# A nanobody against a gamma-glutamylcyclotransferase AIG2-like protein

The starting design was a 122-residue nanobody, set against a gamma-glutamylcyclotransferase AIG2-like domain-containing protein mainly through CDR2 and CDR3. All structures and binding effects described here were computed, and however plausible, none was measured.

Target sequence: MSSSGARHELLFSYGTLQLERVQLESFGRLLEGEEDAMPGFRRTMVEITDPEVLRKSGERFHPIVAPSGDPADEVAGKVFQVTAAELAAADLYEVADYKRVAVRLKSGKQAWVYIRA

Starting nanobody: QVQLQESGGGSVQAGGSLKLSCAASGRGFSLYTVGWFRQAPGQDREFVATIAFTGYIRYADSVKGRFTISRDNAKNTGYLQMNSLKPEDTAVYYCAAERILFERTYLDLYYWGQGTQVTVSS

Structure prediction before any mutation:
Amino acid sequence: MSSSGARHELLFSYGTLQLERVQLESFGRLLEGEEDAMPGFRRTMVEITDPEVLRKSGERFHPIVAPSGDPADEVAGKVFQVTAAELAAADLYEVADYKRVAVRLKSGKQAWVYIRA
Amino acid sequence: QVQLQESGGGSVQAGGSLKLSCAASGRGFSLYTVGWFRQAPGQDREFVATIAFTGYIRYADSVKGRFTISRDNAKNTGYLQMNSLKPEDTAVYYCAAERILFERTYLDLYYWGQGTQVTVSS
Repeated sequence: MSSSGARHELLFSYGTLQLERVQLESFGRLLEGEEDAMPGFRRTMVEITDPEVLRKSGERFHPIVAPSGDPADEVAGKVFQVTAAELAAADLYEVADYKRVAVRLKSGKQAWVYIRA
Repeated sequence: QVQLQESGGGSVQAGGSLKLSCAASGRGFSLYTVGWFRQAPGQDREFVATIAFTGYIRYADSVKGRFTISRDNAKNTGYLQMNSLKPEDTAVYYCAAERILFERTYLDLYYWGQGTQVTVSS
């Protein structure tokens, strides 16, 4: 088993980055990841009140991920190896809607994650 | 936010070709995935093709080998070259743009153009 010397950062994803299409569109390559979880966060359902989003989605409620205040809560996802350059580019891509924060995953790994700002 | 305007639609005989353009105004076009969708009368809007800002391209099976999607970021324009057109390709064609926020847990909204009619007669 080998690891690439070019992969220096861990990025945890609880969302659509777990989809291969999103990886290809966002990073230009498939990412290598493994299962993990982020403690202290919960998926909750929130009511969609924006008429355009409601019309488009056809769903009245959508999941969000937010801090819960309870360290026993967790959100499952995958942790991916990415390069520092890829992470810097992702920061530019996400800047308006998300902030990048450090988290300690259930496995004990330290990783980055994007959370709604 | 981005605003989109399609052009290049029209009528053509089966076997013919058309090239659609999608002119974008607003900021950040180079960071959007650009797509083409179409809607025939009485049908749902259907995916045709997308080109991501990374250059990754997808096509619907029904158009592979006949349609080519491209983009020119310097001109803020997306394109759909449509060759070997069939009557089944008759539809209103919509340009769409999306920034994929990769930590979403729900569907995103595309920004849409107004559409351009393509009619293929047999």

Residues are numbered sequentially along each chain, without an antibody numbering scheme. CDR2 lay against the target helix bearing L24, E25 and S26. In CDR3, F102 sat among target L17, F27, A90, E94 and Y114, while E103 hydrogen-bonded to the target's S13–G15 segment. Farther along, binder L109 rested on target V53 and K56.

Each step made substitutions in the nanobody and was compared with the parent sequence, the best design up to that point.

## CDR2 and the flanks of CDR3

Scoring Y56L, L101K and R104Y together suggested poorer binding. In the parent sequence, Y56 had packed on target L24 and E25, L101 had leaned on target D97, and R104 had paired its backbone with target T16. The variant could not be placed reliably, so the loss could not be traced to any one contact.

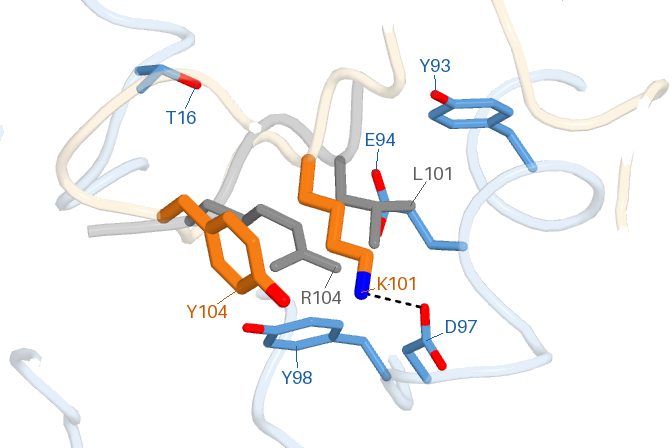
L101K and R104Y near target T16, E94 and D97, with old side chains gray, new ones orange and target residues blue. Here and below, any dashes link polar atoms that lie close in one sampled model; the text goes by what most predictions agree on, which may be fewer bonds.

With T54N, I100V and T105E, predicted affinity stayed about level. N54 kept threonine's hydrogen bonds to the backbone of target L24 and E25 but packed less widely, and V100, like isoleucine, only grazed the target. E105 traded a hydrogen bond to the backbone of target P63 for bonds to V65 and Y98 and a salt bridge with R116. Gains and losses may have cancelled, and the parent sequence was retained.

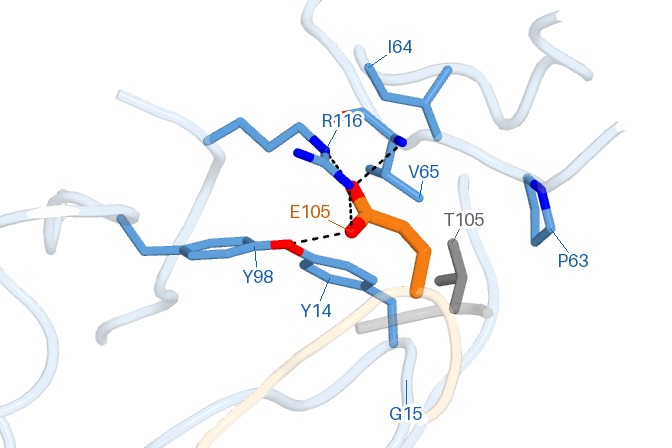
T105E beside target P63, V65, Y98 and R116.

L109Y in the binder was expected to leave affinity essentially intact. Tyrosine lay on target V53 and K56 just as leucine had, so the larger ring apparently found nothing more to grip.

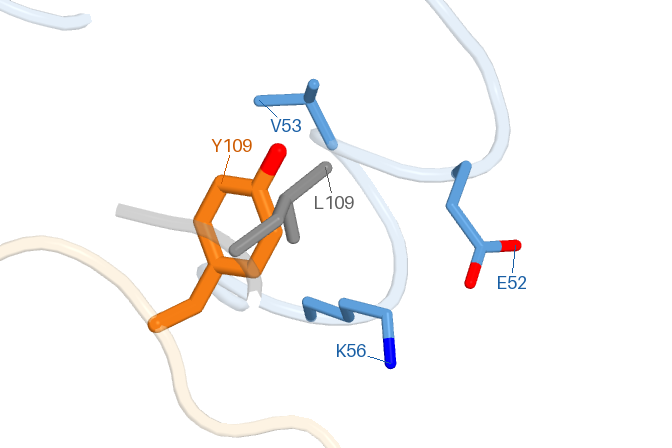
L109Y beside target E52, V53 and K56.

Scoring T54S suggested little change in binding. Serine preserved the hydrogen bonds to the backbone of target L24 and E25, while its packing shifted from E25, S26 and G28 to F27. Threonine's methyl group seemed dispensable.

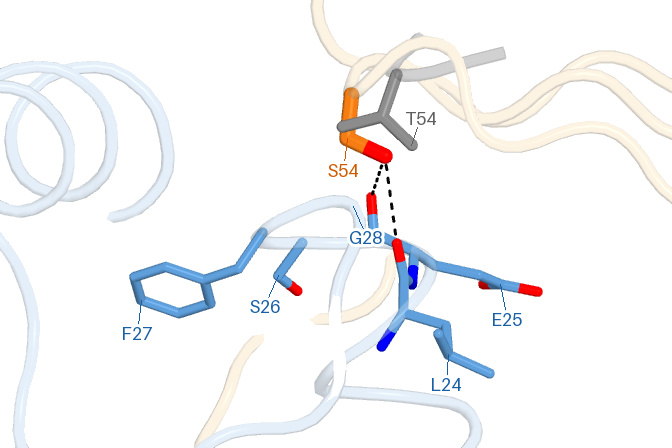
T54S against target residues L24 to G28.

Predicted affinity was also flat for T105N. Asparagine still packed on target P63 but lost the hydrogen bond to its backbone, which implied that this bond contributed little. None of these single substitutions was carried forward.

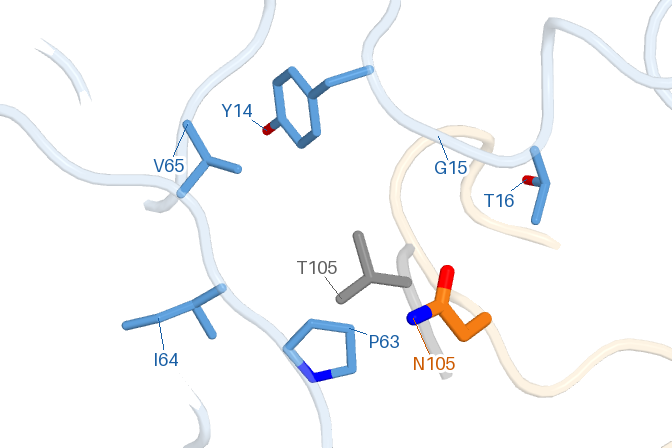
T105N near target P63, I64 and V65.

L101H, R104Y and T105E together were expected to raise affinity, and the variant became the parent sequence. Where leucine had merely touched target D97, H101 hydrogen-bonded to E94 and D97, packed on Y98 and bonded through its backbone to T16. A polar ring plausibly suited this acidic patch better than a hydrocarbon. Y104 kept the backbone pairing with target T16 and added another hydrogen bond to it, while E105 formed a salt bridge with target R43. The three shared the credit, since none was made alone.

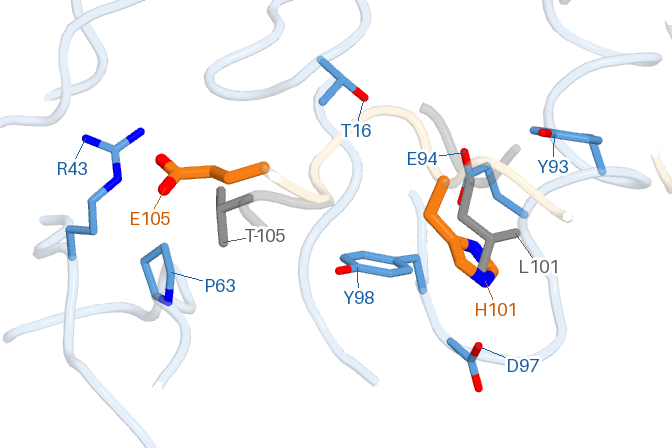
L101H and T105E with target R43, P63, E94 and D97.

Scoring L109I suggested much the same binding, and the substitution was not kept. Leucine now packed only on target K56, and isoleucine reached V53 as well. As with tyrosine, the exact shape of the hydrophobic group appeared to matter little.

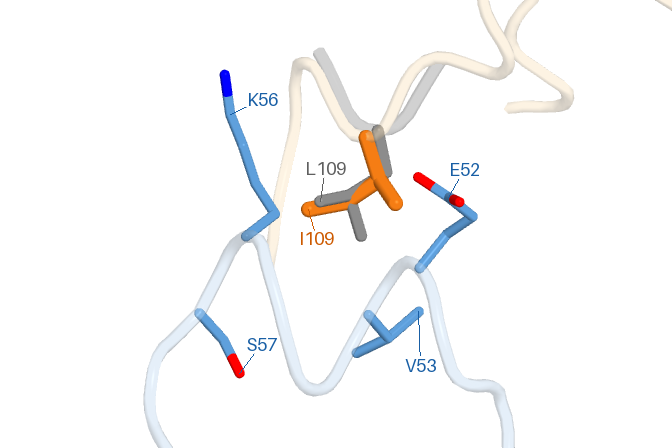
L109I near target V53, K56 and S57.

## CDR2 at the target helix

F53R moved predicted affinity up and entered the parent sequence. Phenylalanine had packed on target S26 and Y93. Arginine still lay against Y93 and added a hydrogen bond to the backbone of S26. Its long side chain can both pack on a ring and donate hydrogen bonds, which probably suited this partly polar surface.

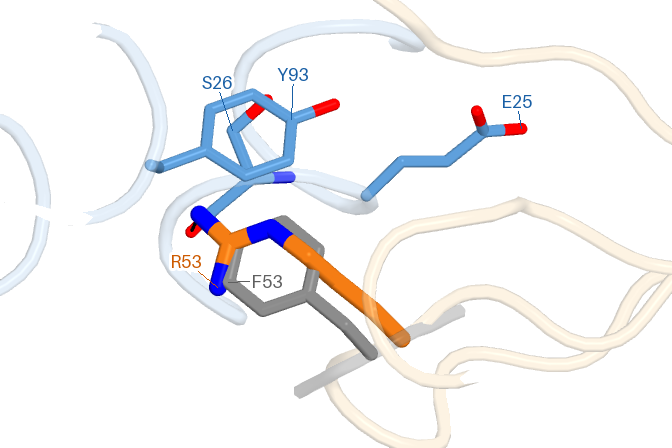
F53R with target E25, S26 and Y93.

Y56G was expected to lower affinity sharply and was discarded. Glycine removed the ring that had covered target L24 and E25, and no dependable binding pose remained. Lost packing and a more flexible CDR2 were both plausible causes. The earlier variant containing Y56L had also lacked a reliable pose, consistent with a need for the ring.

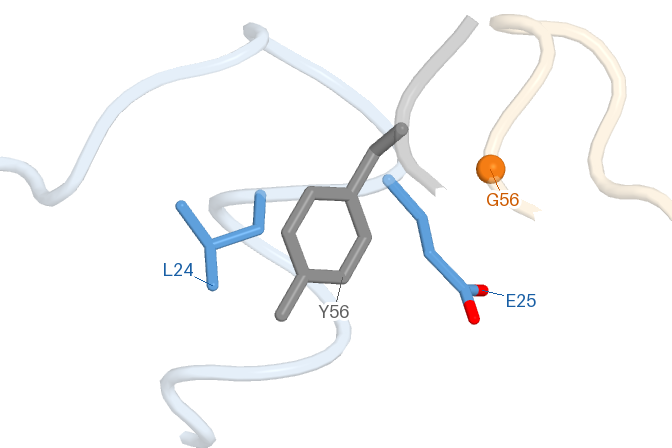
Y56G beside target L24 and E25.

## The core and edges of CDR3

Scoring Y110R suggested poorer binding. Tyrosine had only brushed target R21 and K56, and arginine made no lasting contact. Elsewhere, binder R58 lost a salt bridge with target E25, F102 lost its packing on target Y93, and Y104 lost its backbone pairing with target T16. The tyrosine may therefore have acted indirectly, by supporting the loop.

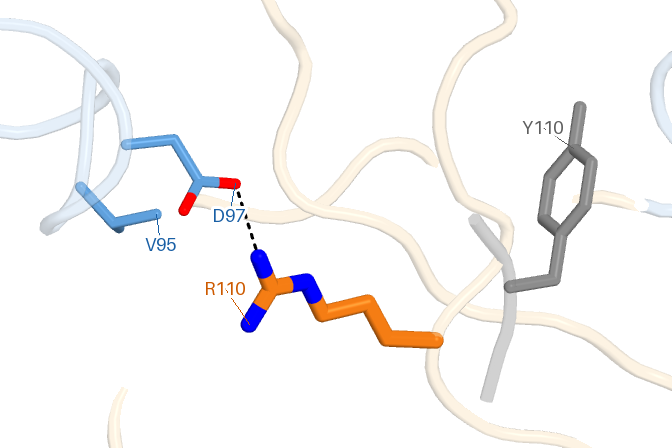
Y110R with target V95 and D97, the old binder superimposed on the new pose.

Predicted affinity went down with F102Y as well. Tyrosine reproduced phenylalanine's hydrogen bonds to target T16, L17 and E94 and packed on the same residues, so the contacts did not explain the decline. One possibility was the cost of burying a hydroxyl in a largely nonpolar pocket.

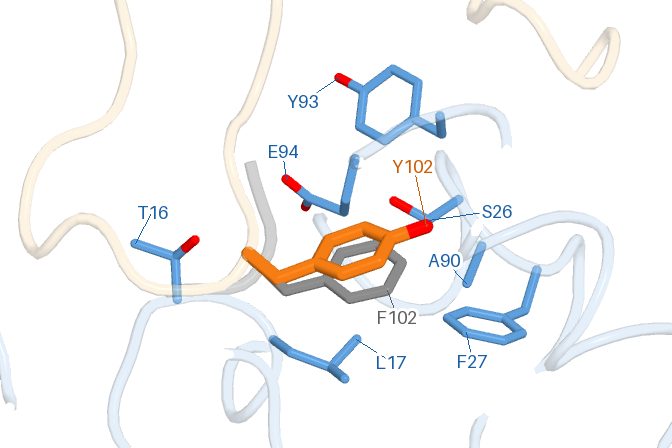
F102Y among target L17, F27, A90, Y93 and E94.

R53W, E103Q and L107G together were expected to lower affinity. W53 packed on target S26 and Y93 without arginine's hydrogen bond. Q103 lost glutamate's charge but kept its partners and added bonds to the backbone of target F12 and Y114. G107 gave up all of leucine's packing on target T16, L19, R21 and V22. The extra hydrogen bonds evidently did not compensate, though no single cause was isolated.

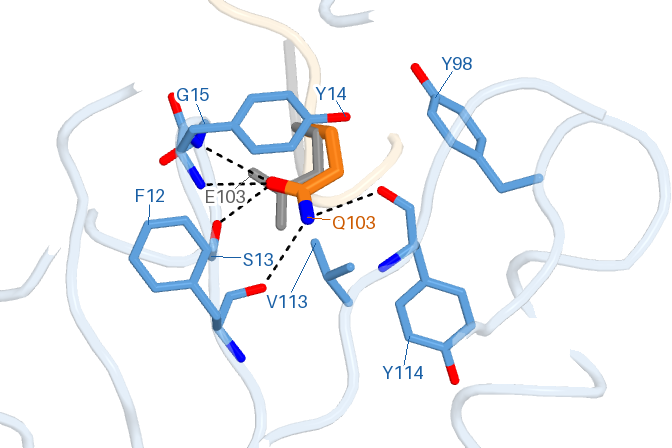
E103Q beside target F12, S13, Y14, G15 and Y114.

Scoring L31E, Y106E and Y111L suggested weaker binding. In CDR1, E31 lost most of leucine's packing on target Y93. Position 106 was marginal before and after, while L111 only skimmed target K56, where tyrosine had packed on both E52 and K56. Binder H101 also lost hold of target D97. Reduced packing and added negative charge near a partly acidic surface could both have contributed.

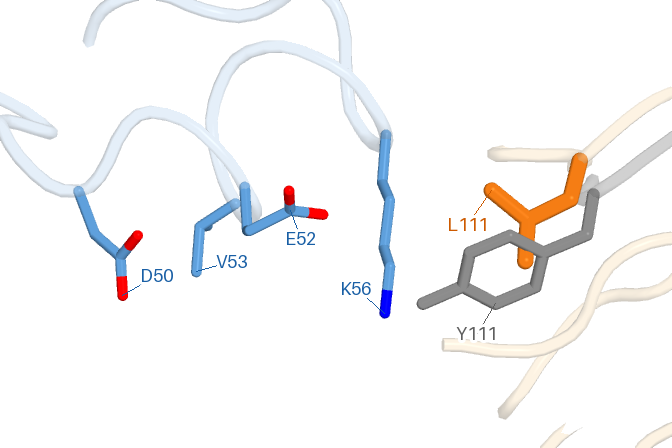
Y111L near target E52, V53 and K56.

## Charged and polar contacts in both loops

With R53F, R58D and Y104K, predicted affinity fell steeply. F53 gave back the hydrogen bond to target S26, undoing an earlier gain. D58 lost arginine's salt bridge with target E25 and its packing on R21. K104 kept the backbone bonds to target T16 but brought a positive charge close to target R116. Binder E103 also lost hydrogen bonds to target S13 and Y14. The size of the drop may have reflected several of these losses combined.

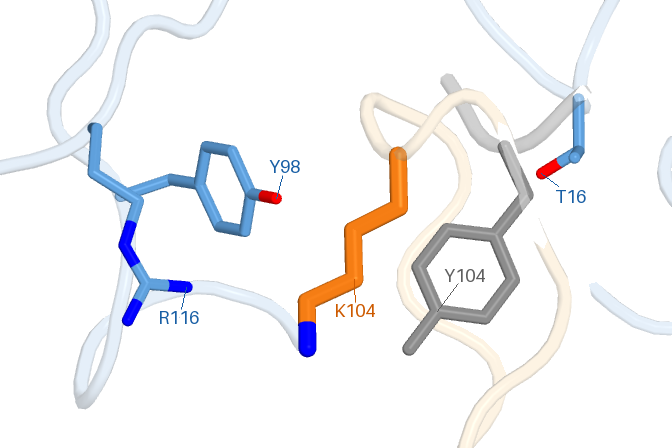
Y104K with target T16, Y98 and R116.

H101N was expected to leave affinity about where it was, and histidine was retained. Asparagine kept the hydrogen bond to target E94 and the packing on Y98, but let go of D97 and T16. A smaller polar group that still reached E94 seemed sufficient.

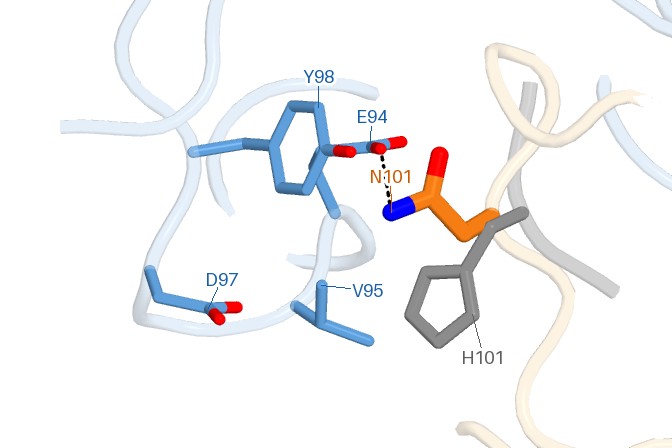
H101N beside target E94, D97 and Y98.

Scoring Y110N suggested poorer binding. Asparagine made only glancing contact with target K56, little different from tyrosine. Yet, as with arginine at this position, binder R58 lost its salt bridge to target E25 and F102 its packing on target Y93. That an uncharged replacement was also unfavorable strengthened the inference that the ring helped position the loops.

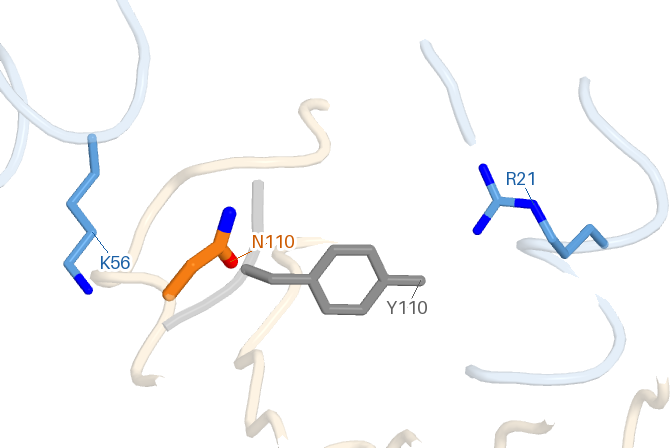
Y110N near target R21 and K56.

T54N, made alone, sent predicted affinity up and was kept. Asparagine preserved the hydrogen bonds to the backbone of target L24 and E25 and the packing on E25, while giving up S26. No new contact accounted for the gain. The substitution had earlier been part of a neutral trio, so its benefit may have depended on the surrounding sequence.

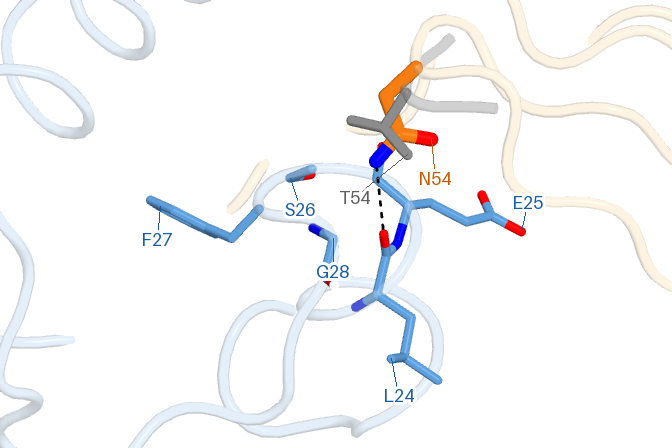
T54N against target L24, E25 and S26.

## The resulting interface

The best design carried F53R, T54N, L101H, R104Y and T105E. It was predicted to bind far better than the starting nanobody, with moderate confidence in the modelled interface.

Final nanobody: QVQLQESGGGSVQAGGSLKLSCAASGRGFSLYTVGWFRQAPGQDREFVATIARNGYIRYADSVKGRFTISRDNAKNTGYLQMNSLKPEDTAVYYCAAERIHFEYEYLDLYYWGQGTQVTVSS

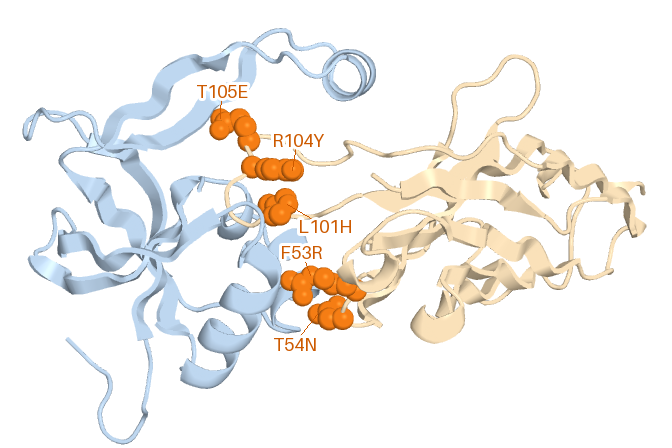
The final complex, with the target pale blue, the binder pale orange and side chains that differ from the start shown as orange spheres.

In CDR3, the predictions favored phenylalanine at 102 in the pocket lined by target L17, F27, A90 and Y114, with the neighboring backbone paired to target T16. Around it, the favored arrangement had a polar side chain at 101 reaching target E94, glutamate at 103 against S13–G15, tyrosine at 104, glutamate at 105 near R43 and leucine at 107 over L19 and V22. Most of these preferences rested on combined substitutions.

In CDR2, the predictions favored arginine at 53, which in the final model packed on and hydrogen-bonded to target Y93, asparagine at 54 to engage the backbone of L24 and E25, and tyrosine at 56 to cover those residues. Arginine at 58, paired with target E25, was supported less directly.

Position 109 tolerated each hydrophobic side chain tried. The predictions weighed against adding a hydroxyl at 102, stripping the side chain from 56, or replacing Y110 with arginine or asparagine, even though that tyrosine scarcely met the target.